# Reshaping a minibinder against a NUDIX hydrolase

A tryptophan sits in a loop at one side of this site, near a strand carrying two consecutive arginines. The target is a NUDIX hydrolase from Alphaproteobacteria, and the binder is a helical miniprotein of 69 residues.

Target: MDGADRPVVGVGVVVLRGDDVLLVRRGEPPRKDQWSIPGGKQERGETVRDAARREIREETGVEIALIGLVDVVDGIRRDATGATVSHYTLIDFAAEWVSGEAVAGDDAAEARWTPLDGLDDYRLWSETRRIIAAAAAMRDDARGRRGGSP

Starting binder: QEESFRELLRALFEYAGLPPPPEEEVRLAVETSSDAWDFFRRSYPDTYSEEDLEQAREGAEERLRARRQ

Here is the predicted structure of the unmutated complex.
Amino acid sequence: MDGADRPVVGVGVVVLRGDDVLLVRRGEPPRKDQWSIPGGKQERGETVRDAARREIREETGVEIALIGLVDVVDGIRRDATGATVSHYTLIDFAAEWVSGEAVAGDDAAEARWTPLDGLDDYRLWSETRRIIAAAAAMRDDARGRRGGSP
Amino acid sequence: QEESFRELLRALFEYAGLPPPPEEEVRLAVETSSDAWDFFRRSYPDTYSEEDLEQAREGAEERLRARRQ
């Protein structure tokens, strides 16, 4: 009703396990067969952090501990007259893997632990590459305080 | 031709993960634009870098070439 023209809110999660990041390959259009970080739409009544945990569980079967918010990305499309015809707000989190084997859910064709230094072969969008790097840095800052504490 | 314009435009939107534009918008673009790439690029000036737009172009064109063979 009153929210008919409001942005769609989505979440994305960089799930880290050691030197690997979890990627999913899309099984359906749009962007079929493209790799990206897992995520999906926020549902009514959820916090964005709850949506992040739910989507990861649904798409990949793993449990995660959120580290923090990496960034918010706007996806705005305008028609030839300049009017806004679609609007997404994507909220990206960094997280660490806690438990579970990564197994693609119904919405994904594949879920794969991928070395952070092997991402070039996946044709990721530049924003996705940036978010992965920022999340990995955030995790390292949280752990690797000066002095090398575990 | 118009069919090639529509094919490339659809491929670009699918590659970028965007909903297809309404038919009325597509028809206008065909009438007023010289190529689908130019129309696609102008549709997202604030969302993607030029690098990402060129990547989408290359990806979409590769997929179309594969289908035509």

All structures and effects here come from computational prediction, not measurement. Each variant makes several swaps in the parent, the best binder so far.

## E14I, P19Y, E25M

What happens when two binder glutamates and a proline change? E14 bonds backbone to backbone with target R31, E25 forms a salt bridge with target R77, and P19 has no steady contact. The variant is predicted to bind worse. It has no reliable pose, perhaps because methionine cannot replace the salt bridge.

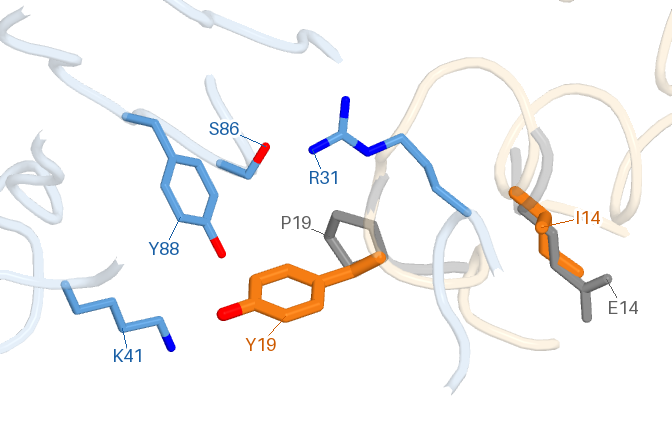
E14I and P19Y on the parent's pose near target R31, K41, S86 and Y88, with old side chains gray, new ones orange and target residues blue. Each close-up shows one of several predicted models, with close polar atoms joined by dashes; the text follows the consensus of the predictions, so the two can differ.

## S43A, Y44F

How does helix 3 respond to losing two hydroxyls? S43 grazes target I76 to R78, and Y44 rests on target R77. The pair is predicted to be beneficial and is carried forward. A43 makes a backbone hydrogen bond with target R78, while F44 keeps the ring contact. Less polar side chains may settle more easily against this strand.

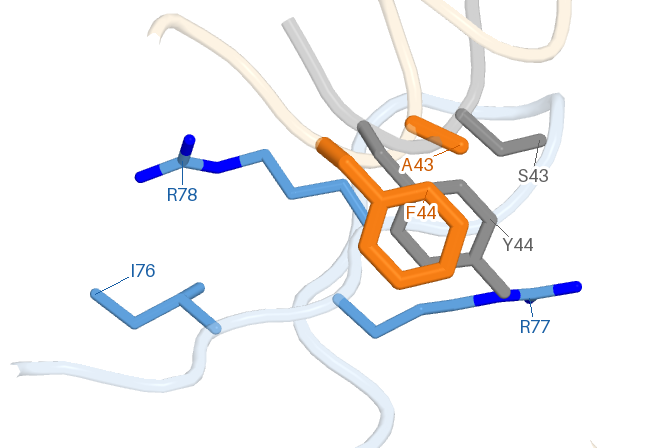
S43A and Y44F beside target I76, R77 and R78.

## Y15S, E25Y

What if one tyrosine goes and another arrives? Y15 lies against target R123, while E25 pairs with target R77 and bonds to the target's A80 backbone. Binding is predicted to be far worse. No dependable pose emerges, plausibly because a ring and a charge pair disappear together.

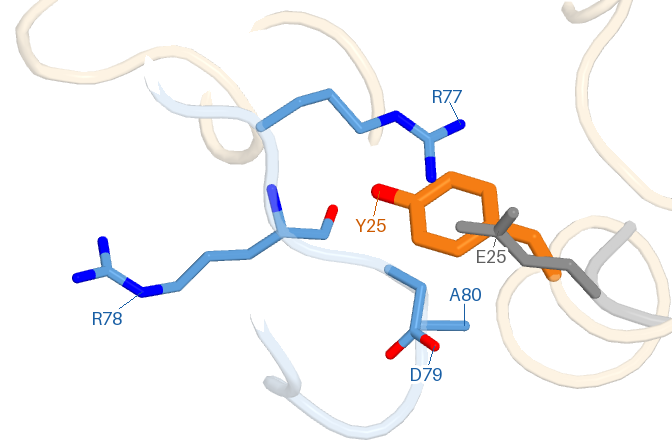
E25Y on the parent's pose, with target R77 to A80.

## Y15D, P21D, A43Y

What do two acids and a ring do? Y15 meets target R123, P21 brushes target R77, and A43 bonds to the target's R78 backbone. The swaps are predicted to be strongly deleterious. The pose is uncertain, but aspartate lacks Y15's broad surface, and tyrosine may crowd position 43.

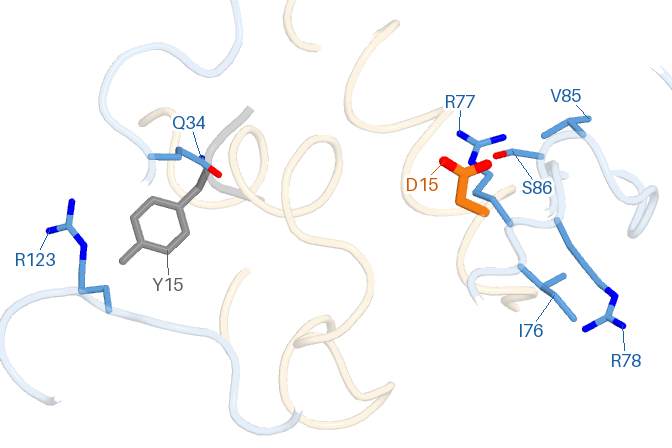
Y15D on the parent's pose, with target residues including Q34, R77 and R123.

## A16S, E51Y

Does it matter if serine replaces A16, which touches target W125, and tyrosine replaces E51, which has no steady partner? This variant is predicted to bind worse. It cannot be placed confidently, though a hydroxyl may suit the tryptophan's surface less than a methyl does.

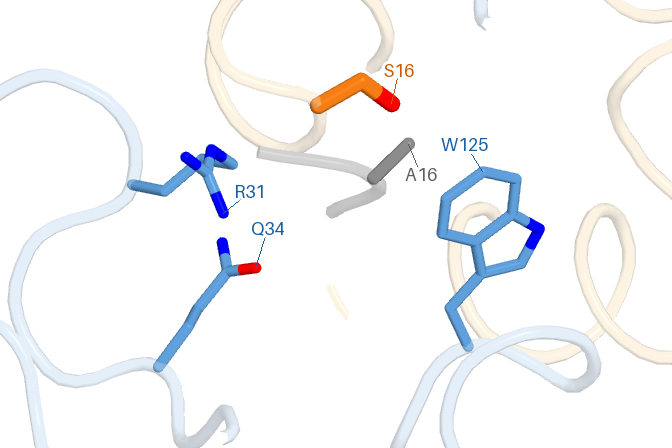
A16S near target R31, Q34 and W125.

## L18M, Y48F

What comes of two conservative loop swaps? L18 skims target R31, and Y48 leans on target W125. The variant is predicted to bind better and becomes the parent. M18, F48 and the unchanged T47 all contact target W125, suggesting a fuller nonpolar cover for its ring.

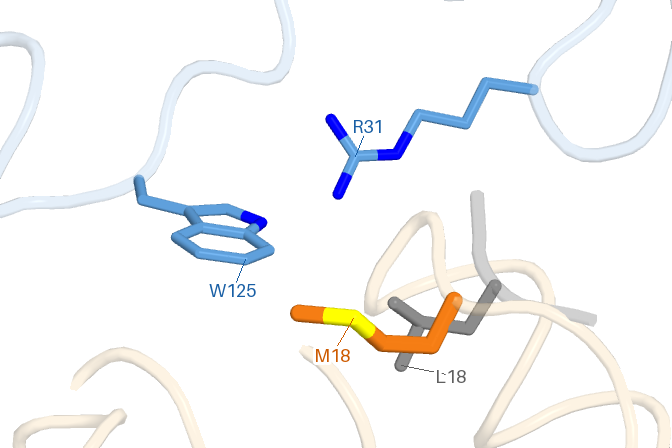
L18M with target R31 and W125.

## F39Y, T47S

How does the binder fare with an added hydroxyl and one less methyl? F39 sits against target A80, and T47 against target W125. The pair is predicted to be deleterious. Y39 bonds to the target's A80 backbone, but binder E25 loses its own bond there, and S47 leaves the tryptophan. The new bond may merely displace an old one.

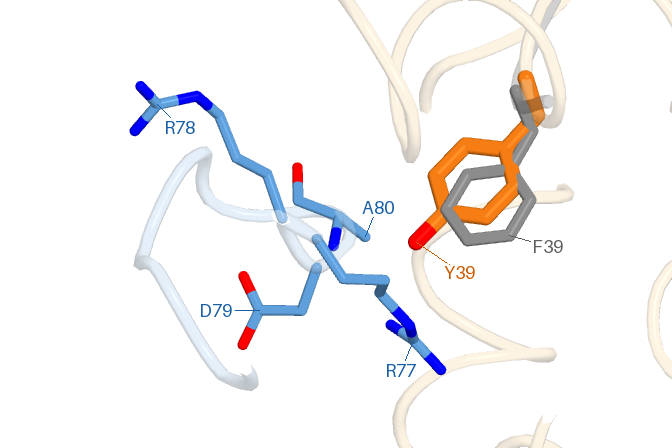
F39Y beside target R77 to A80.

## T47S, S49N, E51A

What about changes in and just after the last loop? T47 touches target W125, S49 hydrogen-bonds to target S126, and E51 has no lasting contact. The set is predicted to be neutral, so the parent stays. N49 keeps the bond and S47 only grazes target I76, suggesting that threonine's tryptophan contact is dispensable.

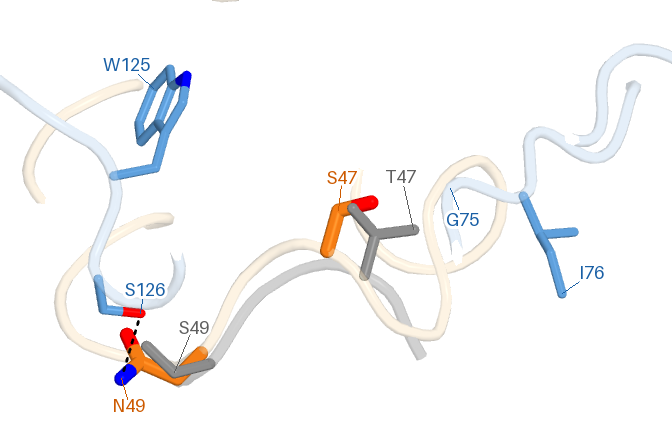
T47S and S49N with target G75, I76, W125 and S126.

## F13E, M18F

What follows when F13, resting on target R77, becomes an acid and M18, on target W125, becomes aromatic? The prediction is for much worse binding, with no trustworthy pose. Although glutamate complements arginine's charge, it may be a poor substitute for a ring packed against that side chain.

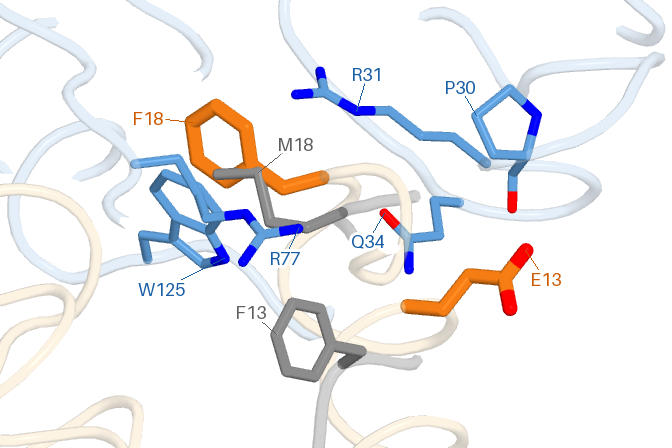
F13E and M18F on the parent's pose, near target R31, R77 and W125.

## P21G, A43S

What is the effect of a looser loop and a restored serine? P21 lightly touches target R77, and A43 bonds to the target's R78 backbone. The variant is predicted to bind worse. Both contacts survive, but binder E25 loses its bond to target A80, and binder P45 and T47 lose packing. Glycine's flexibility or serine's polarity could unsettle the fit.

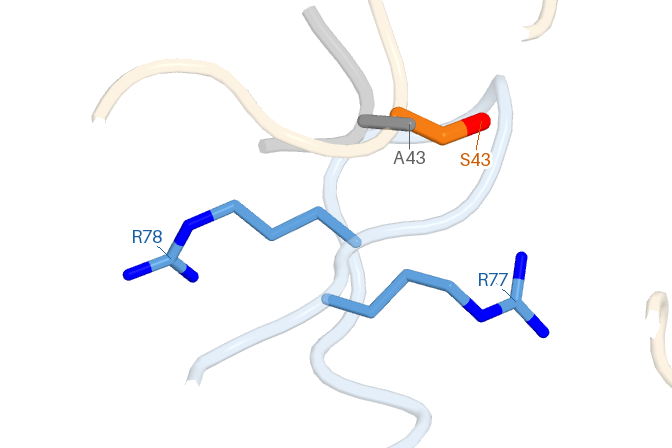
A43S beside target R77 and R78.

## G17M, L28I, F39Y, A43K

How do bulkier or differently branched residues fare? G17 skims target R31 and Q34, L28 and F39 contact target A80, and A43 bonds to target R78. Together the swaps are predicted to be highly deleterious. No pose is convincing; crowding at binder position 17 or 43 is possible, as is lysine's repulsion by the target arginines.

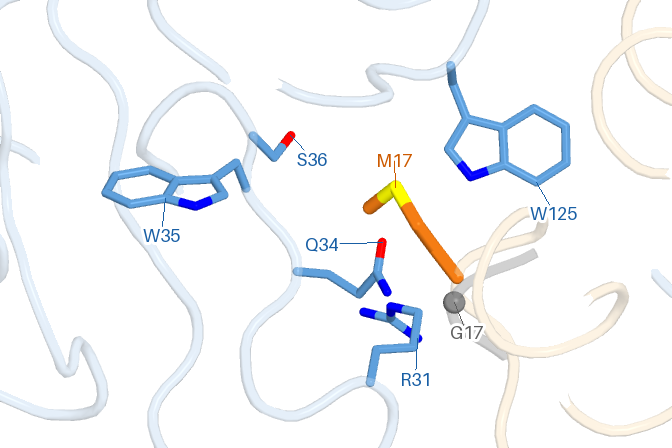
G17M near target R31, Q34 and W125.

## T32L, S33F, P45Q, T47S

What happens when two binder loops are remodelled? T32 grazes target A80, S33 has no steady partner, P45 lies on target R78, and T47 on target W125. This variant is predicted to bind better and takes over as parent.

L32 and F33 both pack against target A80. Q45 makes no stable contact, but binder D46 gains a salt bridge with target R78, and S47 bonds to the target's I76 backbone. Binder S49 loses its bond to target S126. Since T47S brought no gain in earlier combinations, any benefit from it probably depends on the accompanying swaps.

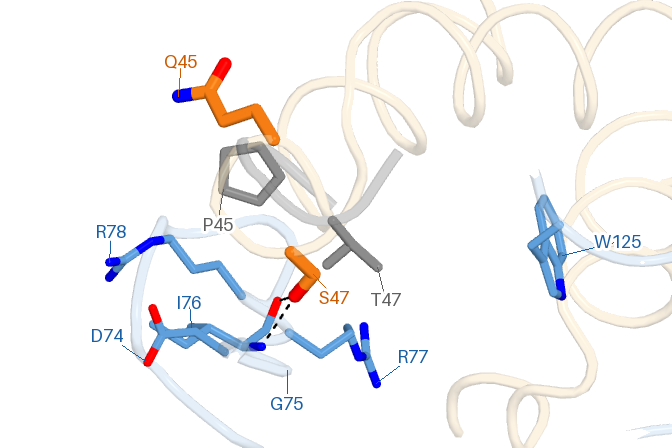
T47S and P45Q with target D74 to R78 and W125.

## F13H, E25A, D46N, E51N

What if three acids are neutralized and a ring turns polar? E25 and D46 form salt bridges with target R77 and R78, F13 brushes target R77, and E51 touches target S126. The variant is predicted to bind far worse. Its pose is unresolved, and losing both arginine partners is a likely cause.

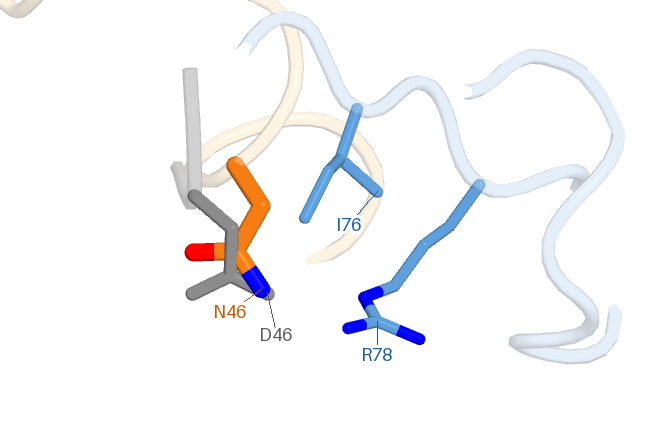
D46N on the parent's pose, with target I76 and R78.

## L28Y, D52Y

How do two tyrosines compare with L28, on target A80, and D52, which touches target W125 and hydrogen-bonds to target S126 and E127? They are predicted to be deleterious. Y28 hardly reaches the alanine, and Y52 retains only the tryptophan contact. Aspartate probably caps the backbone NH groups at the start of the target's helix, which a bulky ring cannot easily do.

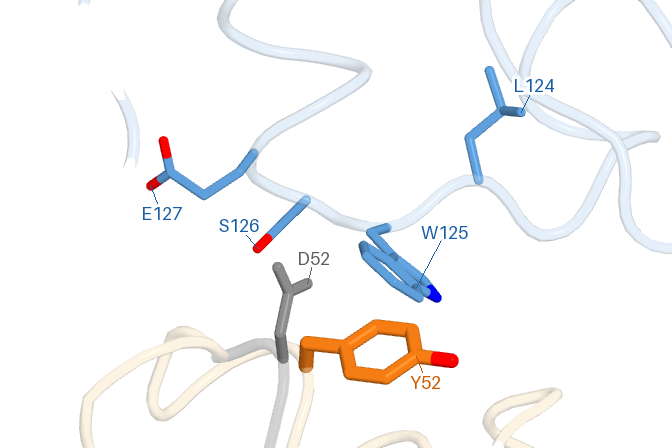
D52Y with target L124 to E127.

## R10K, D38E, S49N

What do three mild swaps bring? R10 and D38 have no steady target contacts, and S49 now only skims target S126 and E127. The set is predicted to be beneficial and is kept. N49 restores the bond to target S126, while K10 and E38 make no lasting contact. This may explain why S49N was part of a neutral set earlier, when serine still made that bond.

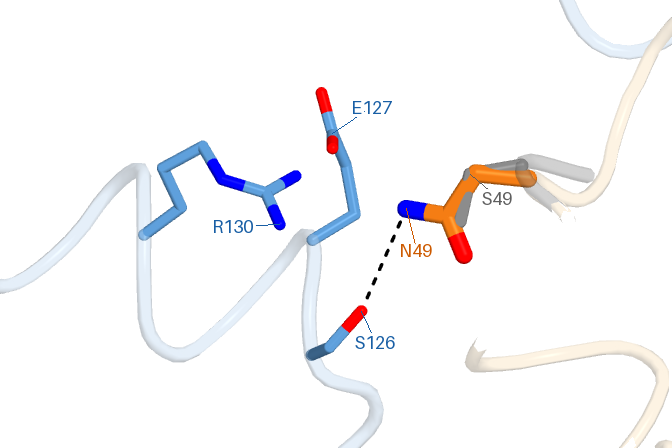
S49N near target S126, E127 and R130.

## E14D, F39Y

What results from shortening E14, which grazes target Q34, and adding a hydroxyl to F39, on target A80? Predicted binding is far worse, and no reliable pose is found. The parent's contacts do not explain so large a drop.

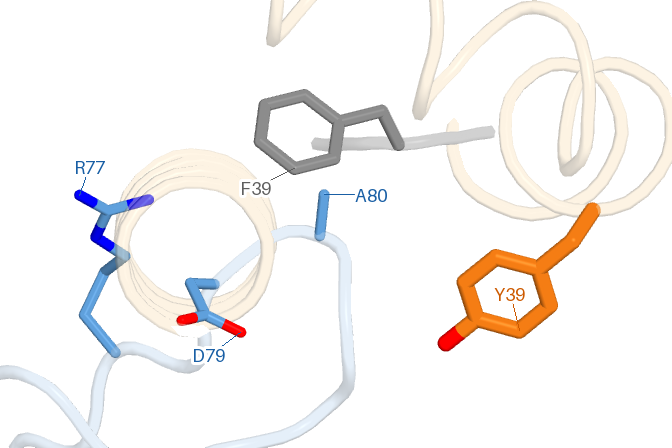
F39Y on the parent's pose, near target R77, D79 and A80.

## F13L, G17E, P21V, F39Y

What if a ring moves no closer than tyrosine for F39, on target A80, while three earlier positions change? F13 packs against target R77, G17 skims target R31 and Q34, and P21 brushes target R77. The combination is predicted to be strongly deleterious, with no credible pose. Every variant containing F39Y ranks below its parent, though none tests it alone.

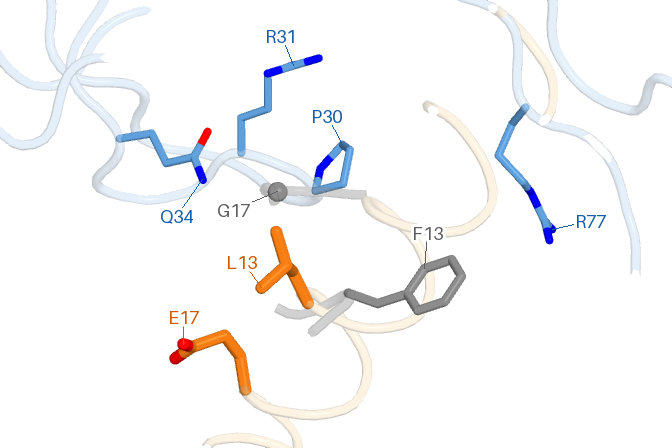
F13L and G17E on the parent's pose, with target P30, R31, Q34 and R77.

## What does this target want from a binder?

The best design combines R10K, L18M, T32L, S33F, D38E, S43A, Y44F, P45Q, T47S, Y48F and S49N. It has a confidently modelled interface and is predicted to bind far better than the starting binder.

Final binder: QEESFRELLKALFEYAGMPPPPEEEVRLAVELFSDAWEFFRRAFQDSFNEEDLEQAREGAEERLRARRQ

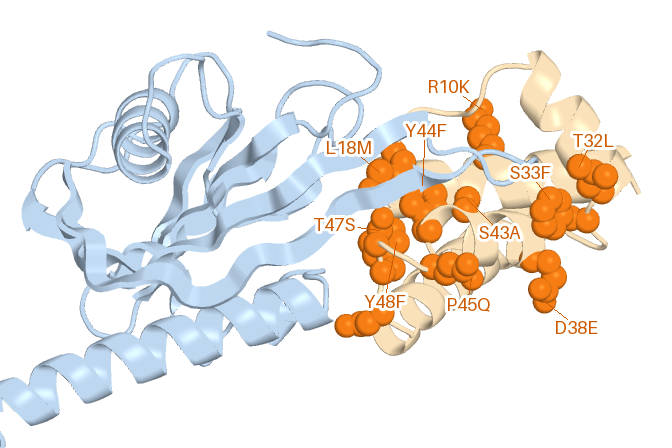
The final complex, with the target pale blue, the binder pale orange and changed side chains as orange spheres.

The predictions favor packing around target W125, supplied by binder Y15, F48, Q55 and A56, and a hydrophobic pocket for target A80, made of binder L28, L32, F33 and F39. Target R77 suits both rings and an acid, here binder F13, F44 and E25, while target R78 pairs with binder D46.

They also favor small residues, binder A43 and S47, that bond to the backbone of the target's strand. At the target helix beginning with S126, binder N49 and D52 provide hydrogen bonds, and binder E51 pairs with target R129.

Because swaps always came in groups, the cautions are inferences. The predictions argue against removing the acids at binder positions 25, 46 and 52, losing the rings at 13 and 15, enlarging 17 or 43, and placing tyrosine at 39.